# Nanobody recognition of a MazG catalytic core protein

The nanobody covers a largely helical surface of its target, the NTP pyrophosphohydrolase MazG putative catalytic core domain-containing protein. The site comprises a nonpolar patch of leucine and methionine, a lysine beside several glutamates, a tryptophan and a short polar loop.

Target sequence: MDERQWETVRRLADWLAEGSTQSPEMQRVLQCLKLGEEAGEVAEAVIGALGQNPRKGFSHTWDDVADELCDVVISALVALVRIHPDPPAAFDAHLAKVARRAFPAGRPESRDQR

Starting nanobody: QVKLQESGGGLVQPGGSLRLSCASSVPTSKIFLLGWYRQAPGKQRELVAGIVKNGLTLYADSVKGRFTISRDDAKNTVFLQMNSLTTEDTAVYYCNAVLRRGLILTDYWGQGTQVTVSS

Predicted complex (target, then binder):
């Protein structure tokens, strides 16, 4: 993510906070807990894109799945900027840690993993 | 507009019990978080208990084991059972509802009900 994207996320986080009557501590809790419901919306969209919605069949497209995934990413980034003093550095450090675990030095590149 | 109406407050002796009720004008099954807050004279409003749509409950340390939050979605009502009351529990108790619409959380508050614990 570039600096403009992080700035947009911070502006969004501030805007959401202005709309809340909750304490800053409670806002952090709720921002994290709503991710569970938003992940459920991804699952609903996948079921609908597969034609498996029990009432509606093909209720969603894979574009709808992508939109729901973006919502989860945005909400997670908003939560991160509210709880961490340096969100870009935290994300980059964690991504590097995951990459070192997945792609260790000297390991052959042929892996069937997603 | 979400309207919340508290009831069940009153005067009770230390060691006694009260049950607060909060009726919602919208289905409680659609509310992301239902909560009870309280504000004692000269103090800030504080969370007492909350119940998330998924069933997760939250309690202030000062009330754990004495208070129980519950919901009855058939009646669109959230309850706070308060046992082993002390004078420190004296406050106005407010019902709170948090609705989620996409990325946005919106708070709604009741008018409050007085709970007074005194001998």
């Amino acid at each position: 993510m570039d600096e403009r994207q992080w700035e947009t996320v911070r502006r969004l986080a501030d805007w959401l906070a202005e709309g809340s009557t909750q304490s800053p501590e409670m806002q952090r809790v709720l921002q994290c807990l709503k991710l569970g419901e938003e992940a459920g919306e991804v699952a609903e969209a996948v079921i609908g894109a597969l034609g498996q919605n029990p009432r509606k069949g093909f209720s969603h497209t894979w574009d709808d799945v992508a939109d729901e995934l973006c919502d989860v990413v945005i909400s997670a980034l908003v939560a991160l900027v509210r709880i961490h003093p340096d969100p870009p550095a935290a994300f980059d450090a964690h991504l590097a840690k995951v990459a070192r675990r997945a792609f260790p030095a000297g390991r052959p590149e042929s892996r069937d993993q997603r | 507009q979400v309207k919340l109406q508290e009831s069940g407050g009153g005067l009770v002796q230390p060691g006694g019990s009260l049950r607060l009720s909060c009726a919602s004008s919208v289905p409680t099954s659609k509310i992301f978080l239902l909560g009870w807050y309280r504000q004692a004279p000269g103090k800030q409003r504080e969370l007492v208990a909350g119940i998330v749509k998924n069933g997760l409950t939250l309690y202030a340390d000062s009330v754990k084991g004495r208070f129980t939050i519950s919901r009855d979605d058939a009646k669109n009502t959230v309850f706070l059972q308060m046992n082993s009351l002390t004078t420190e529990d004296t406050a106005v108790y407010y019902c709170n509802a948090v609705l989620r619409r996409g990325l946005i959380l919106t708070d709604y508050w009741g008018q409050g009900t007085q709970v007074t614990v005194s001998s």

All structures are computed, and every effect described rests on a prediction model's rating of the interface, not on measurement. Numbering is sequential along each chain and follows no antibody scheme.

Initially, nanobody residues F32 and L33 in CDR1 and L105 in CDR3 gather around target L30. K53 in CDR2 and R100 in CDR3 meet the glutamates, while D107 in CDR3 binds the target loop S20–Q22. Each candidate is made from the template, the best design so far.

1. L105→I in CDR3 ranks worse. Isoleucine still lies against target L30 and K34, but nanobody K53 and D107 lose packing with target E37 and T21, respectively. Branching nearer the backbone may shift how the nanobody sits.

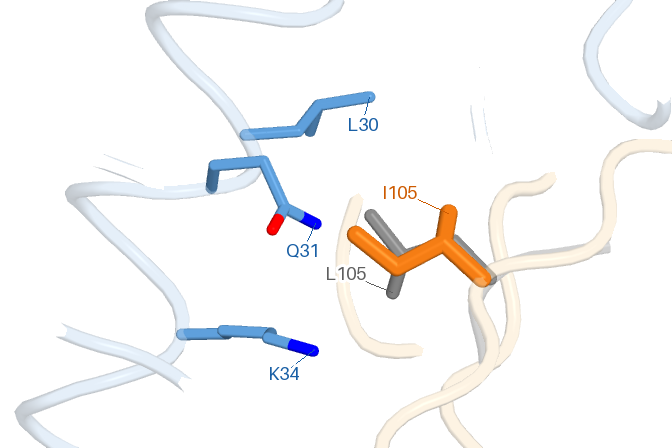
L105→I beside target L30, Q31 and K34, with the old side chain gray, the new one orange and target residues blue. These views use one predicted model apiece and draw its polar contacts as dashes; the description keeps to bonds found in a majority of the models.

2. With F32→R in CDR1 and L103→I in CDR3, predicted binding is much weaker. The phenylalanine rests on target L30, L33, K34 and E37, and the leucine's backbone hydrogen-bonds to K34. The candidate cannot be placed reliably, so its contacts are unknown. A charge on the nonpolar patch is a plausible cause.

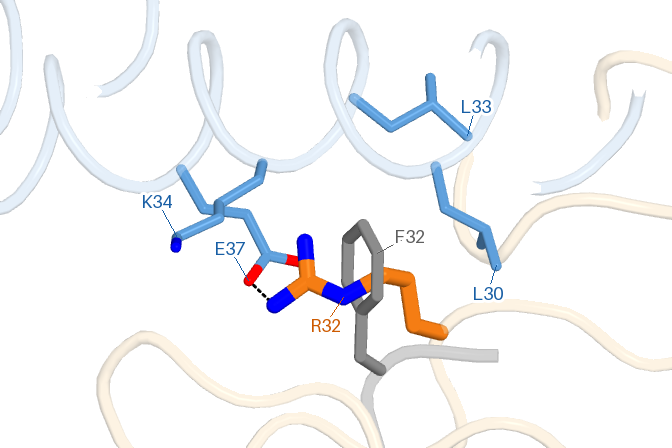
F32→R with target L30, L33, K34 and E37.

3. L56→I in CDR2, paired with L103→I, ranks better, and both mutations enter the template. Position 56 gives up its contact with target L33. I103 keeps the backbone bond to target K34 and reaches D71, while nanobody R100 gains packing on target E38. Neither mutation is isolated, but the tolerance of I103 points to R32 as the previous candidate's problem.

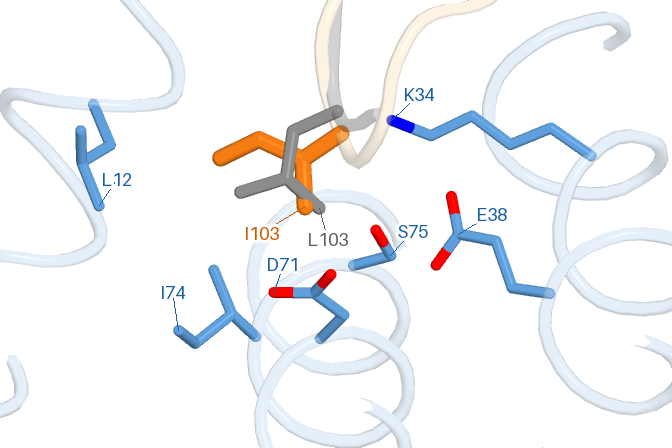
L103→I among target residues including K34, E38, D71 and I74.

4. F32→K with D107→Y is far inferior by the score. No dependable binding geometry emerges. The mutations remove both the ring on the nonpolar patch and the aspartate that hydrogen-bonds to target S20, T21 and Q22, and either loss could be responsible.

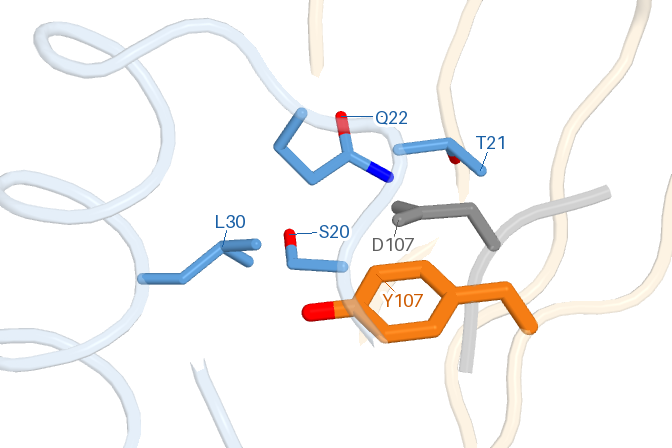
D107→Y beside target S20, T21, Q22 and L30.

5. K53→R and T57→L, both in CDR2, improve predicted binding and are carried forward. Arginine preserves the salt bridge to target E37 without the lysine's packing, and nanobody R100 loses its packing on target E38. Position 57 has no consistent target contact before or after. The contacts do not explain this gain.

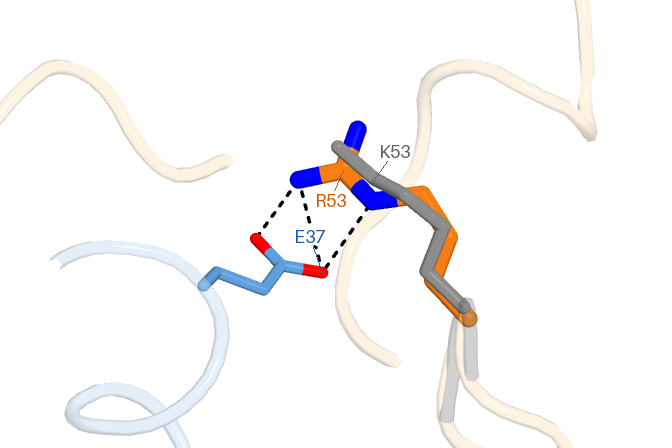
K53→R opposite target E37.

6. L33→F in the nanobody's CDR1 gives stronger predicted binding and joins the template. Leucine contacts only target L30, whereas phenylalanine spans M26 and L30; nanobody R100 also picks up packing on target E37. This single mutation earns the credit, probably because the larger ring covers more nonpolar surface.

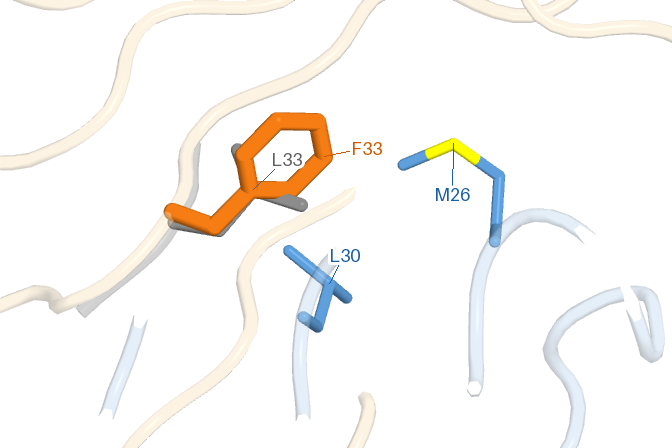
Nanobody L33→F beside target M26 and L30.

7. The CDR3 pair I104→L and D107→A ranks worse. Position 104 stays against target W15, but alanine only grazes target T21 and Q22 and makes none of the aspartate's hydrogen bonds. Their loss probably outweighs new packing between framework W109 and target T21.

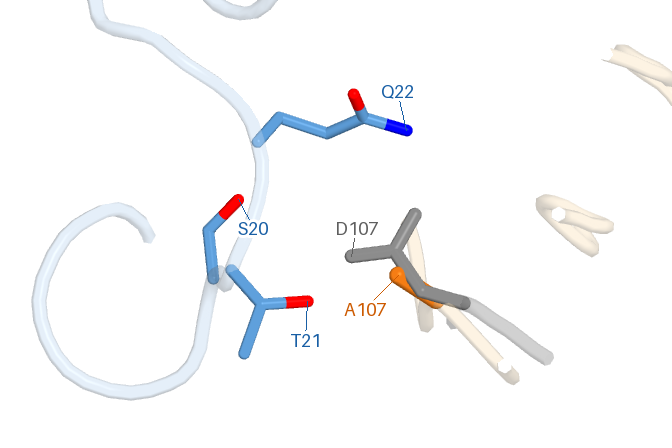
D107→A at target S20, T21 and Q22.

8. When F32→Y accompanies R100→K, predicted binding is reduced. Tyrosine adds hydrogen bonds to the target backbone at L30 and K34 but loses target L33. Arginine forms salt bridges with both target E37 and E41, whereas lysine, with its more compact charged group, bridges only E41. Either conservative change may carry the cost.

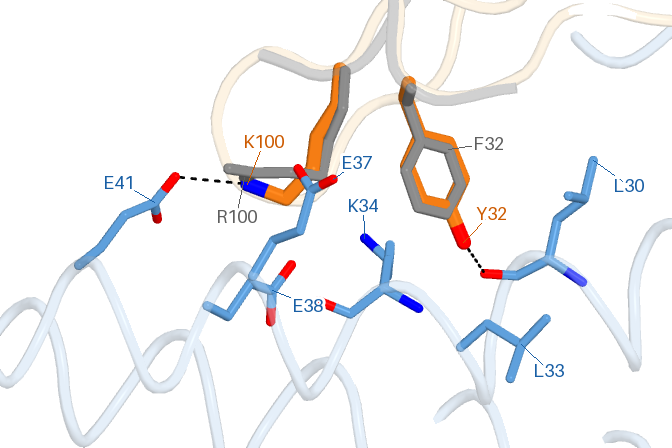
F32→Y and R100→K with target L30, L33, K34, E37, E38 and E41.

9. L58→G in CDR2 with D107→E ranks far worse. Glycine gives up a glancing contact with target M26 and V29. Glutamate retains hydrogen bonds to target S20 and T21 but loses the one to Q22. The longer acid may fit the loop poorly, or glycine may loosen CDR2.

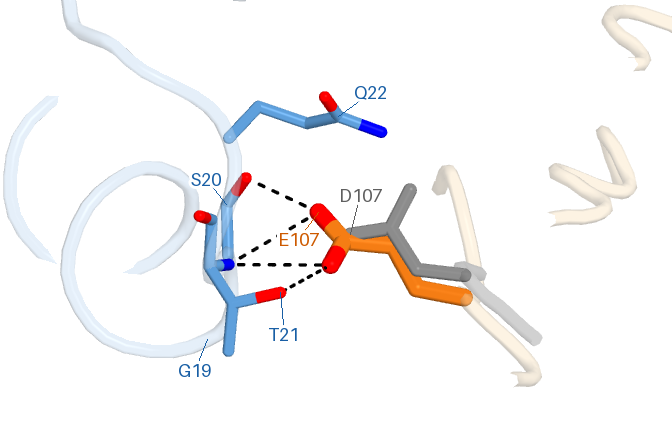
D107→E along target G19, S20, T21 and Q22.

10. The candidate bearing R100→Y and I104→F is inferior by the score. Tyrosine replaces the salt bridges to target E37 and E41 with hydrogen bonds, while phenylalanine remains on target W15. Nearby CDR3 contacts rearrange, and nanobody L105 leaves target L30. Both lost charge and added bulk could contribute.

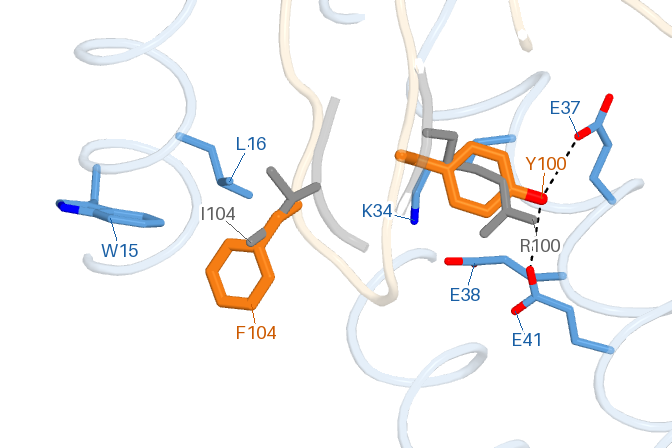
R100→Y and I104→F with target residues including W15, K34, E37 and E41.

11. N96→D and L105→Q, both in CDR3, weaken predicted binding. Position 96 still hydrogen-bonds to target Q22, but nanobody D107 no longer does, perhaps because two acids now crowd one partner. Glutamine keeps the leucine's contact with target K34 and loses L30, as might be expected of a polar replacement.

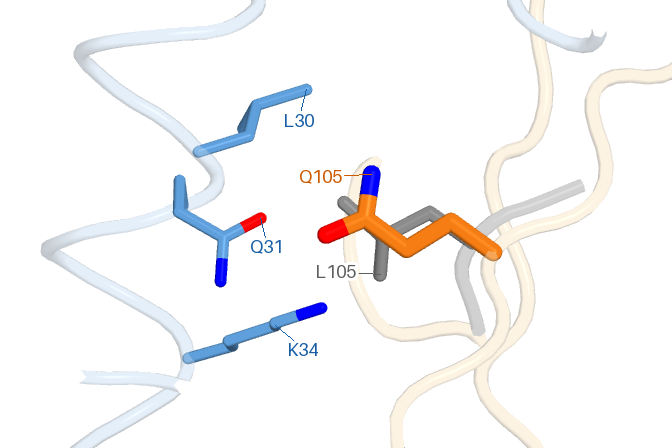
L105→Q near target L30, Q31 and K34.

12. For G102→T in CDR3 together with D107→K, predicted binding is greatly reduced. Position 102 makes only marginal contact in either form. Lysine lies against target S20 and Q22 without any of the aspartate's hydrogen bonds, suggesting that this loop needs an acceptor opposite it.

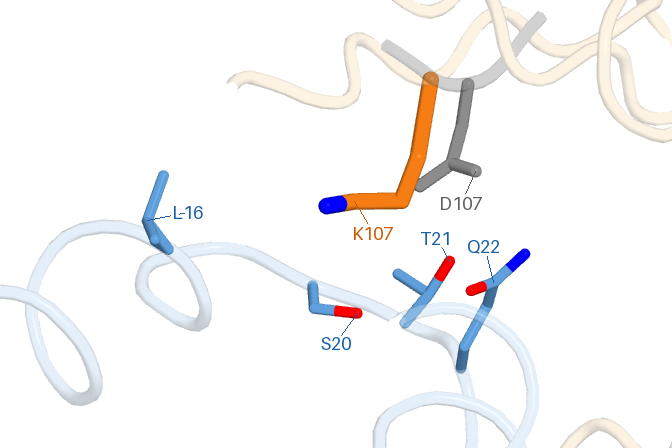
D107→K beside target L16, S20, T21 and Q22.

13. Combining R100→N with L105→I ranks far worse. The short, neutral asparagine hydrogen-bonds to target E37, but both salt bridges disappear. Isoleucine retains target L30 and K34. Since L105→I was unfavorable alone, the lost charge may compound an existing penalty.

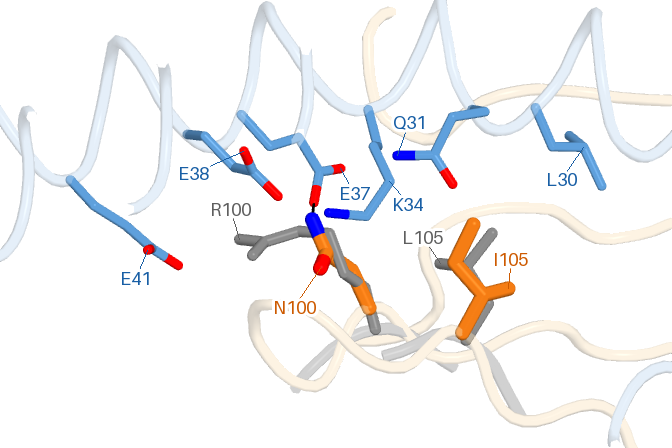
R100→N and L105→I with target residues including L30, K34, E37 and E41.

14. F32→Y with D107→P yields much weaker predicted binding. Tyrosine again trades target L33 for backbone hydrogen bonds. Proline contacts only target S20, abandoning the hydrogen-bond network, and may also distort CDR3.

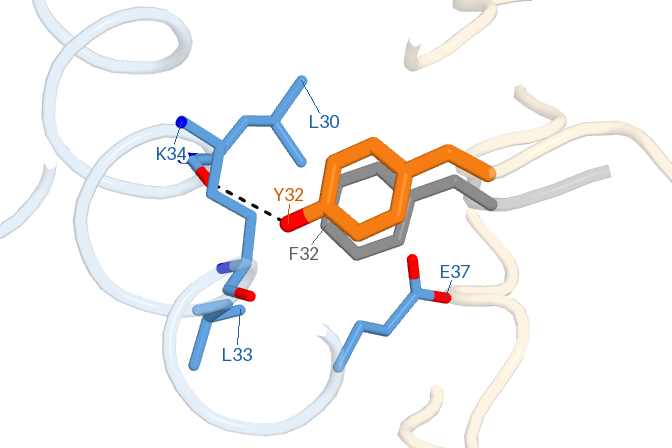
F32→Y against target L30, L33, K34 and E37.

15. F32→R alone is far inferior by the score. The ring's contacts with target L30, L33, K34 and E37 give way to a complex with no reliable arrangement. This mutation therefore suffices for a large penalty, presumably because the leucines and the hydrocarbon stem of target K34 suit a nonpolar partner, while that lysine's charge repels arginine.

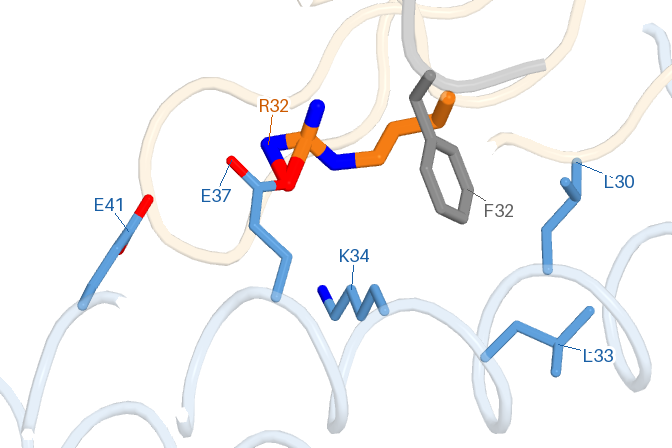
F32→R with target L30, L33, K34, E37 and E41.

16. R53→L plus R100→S ranks worse. Leucine scarcely reaches target E37, and serine offers only a hydrogen bond to target K34. Losing the salt bridges of both arginines is the likely reason.

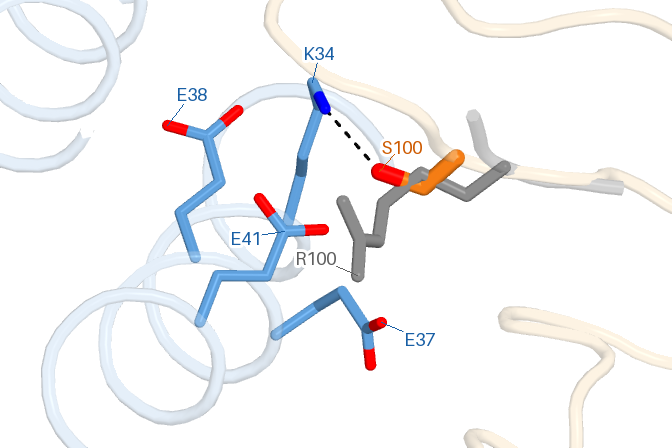
R100→S facing target K34, E37, E38 and E41.

The best design is candidate 6, carrying L33→F, K53→R, L56→I, T57→L and L103→I. It ranks far better than the starting nanobody, and its interface is predicted with confidence.

Final nanobody: QVKLQESGGGLVQPGGSLRLSCASSVPTSKIFFLGWYRQAPGKQRELVAGIVRNGILLYADSVKGRFTISRDDAKNTVFLQMNSLTTEDTAVYYCNAVLRRGIILTDYWGQGTQVTVSS

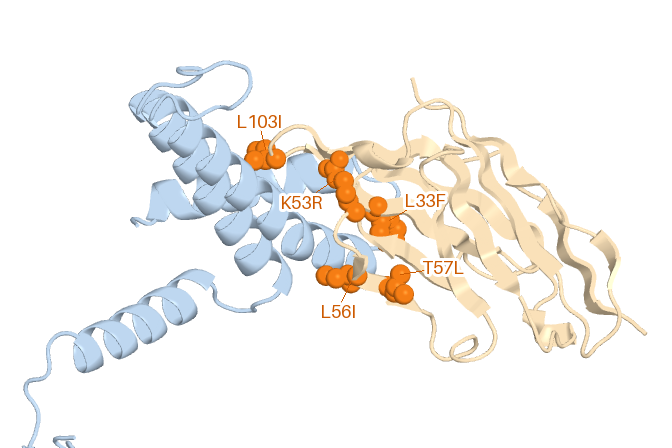
The final complex, with the target pale blue, the nanobody pale orange and side chains that differ from the start as orange spheres.

On this target, the predictions favor phenylalanines at nanobody positions 32 and 33 and leucine at 105, together covering the patch around target L30. They favor aspartate at 107 for the target's S20–Q22 loop, supported by hydrogen bonds from nanobody Y37, N96 and W109. Arginines at 53 and 100 suit the target glutamates, while nanobody I103 holds target K34 through its backbone and I104 covers target W15.

The changes to avoid are a positive charge at 32, isoleucine at 105, and replacement of D107 or R100, even with a residue of like charge. The preferences at 32, 33 and 105 have support from single mutations; those at 53, 100, 103, 104 and 107 are inferred from pairs and are less certain.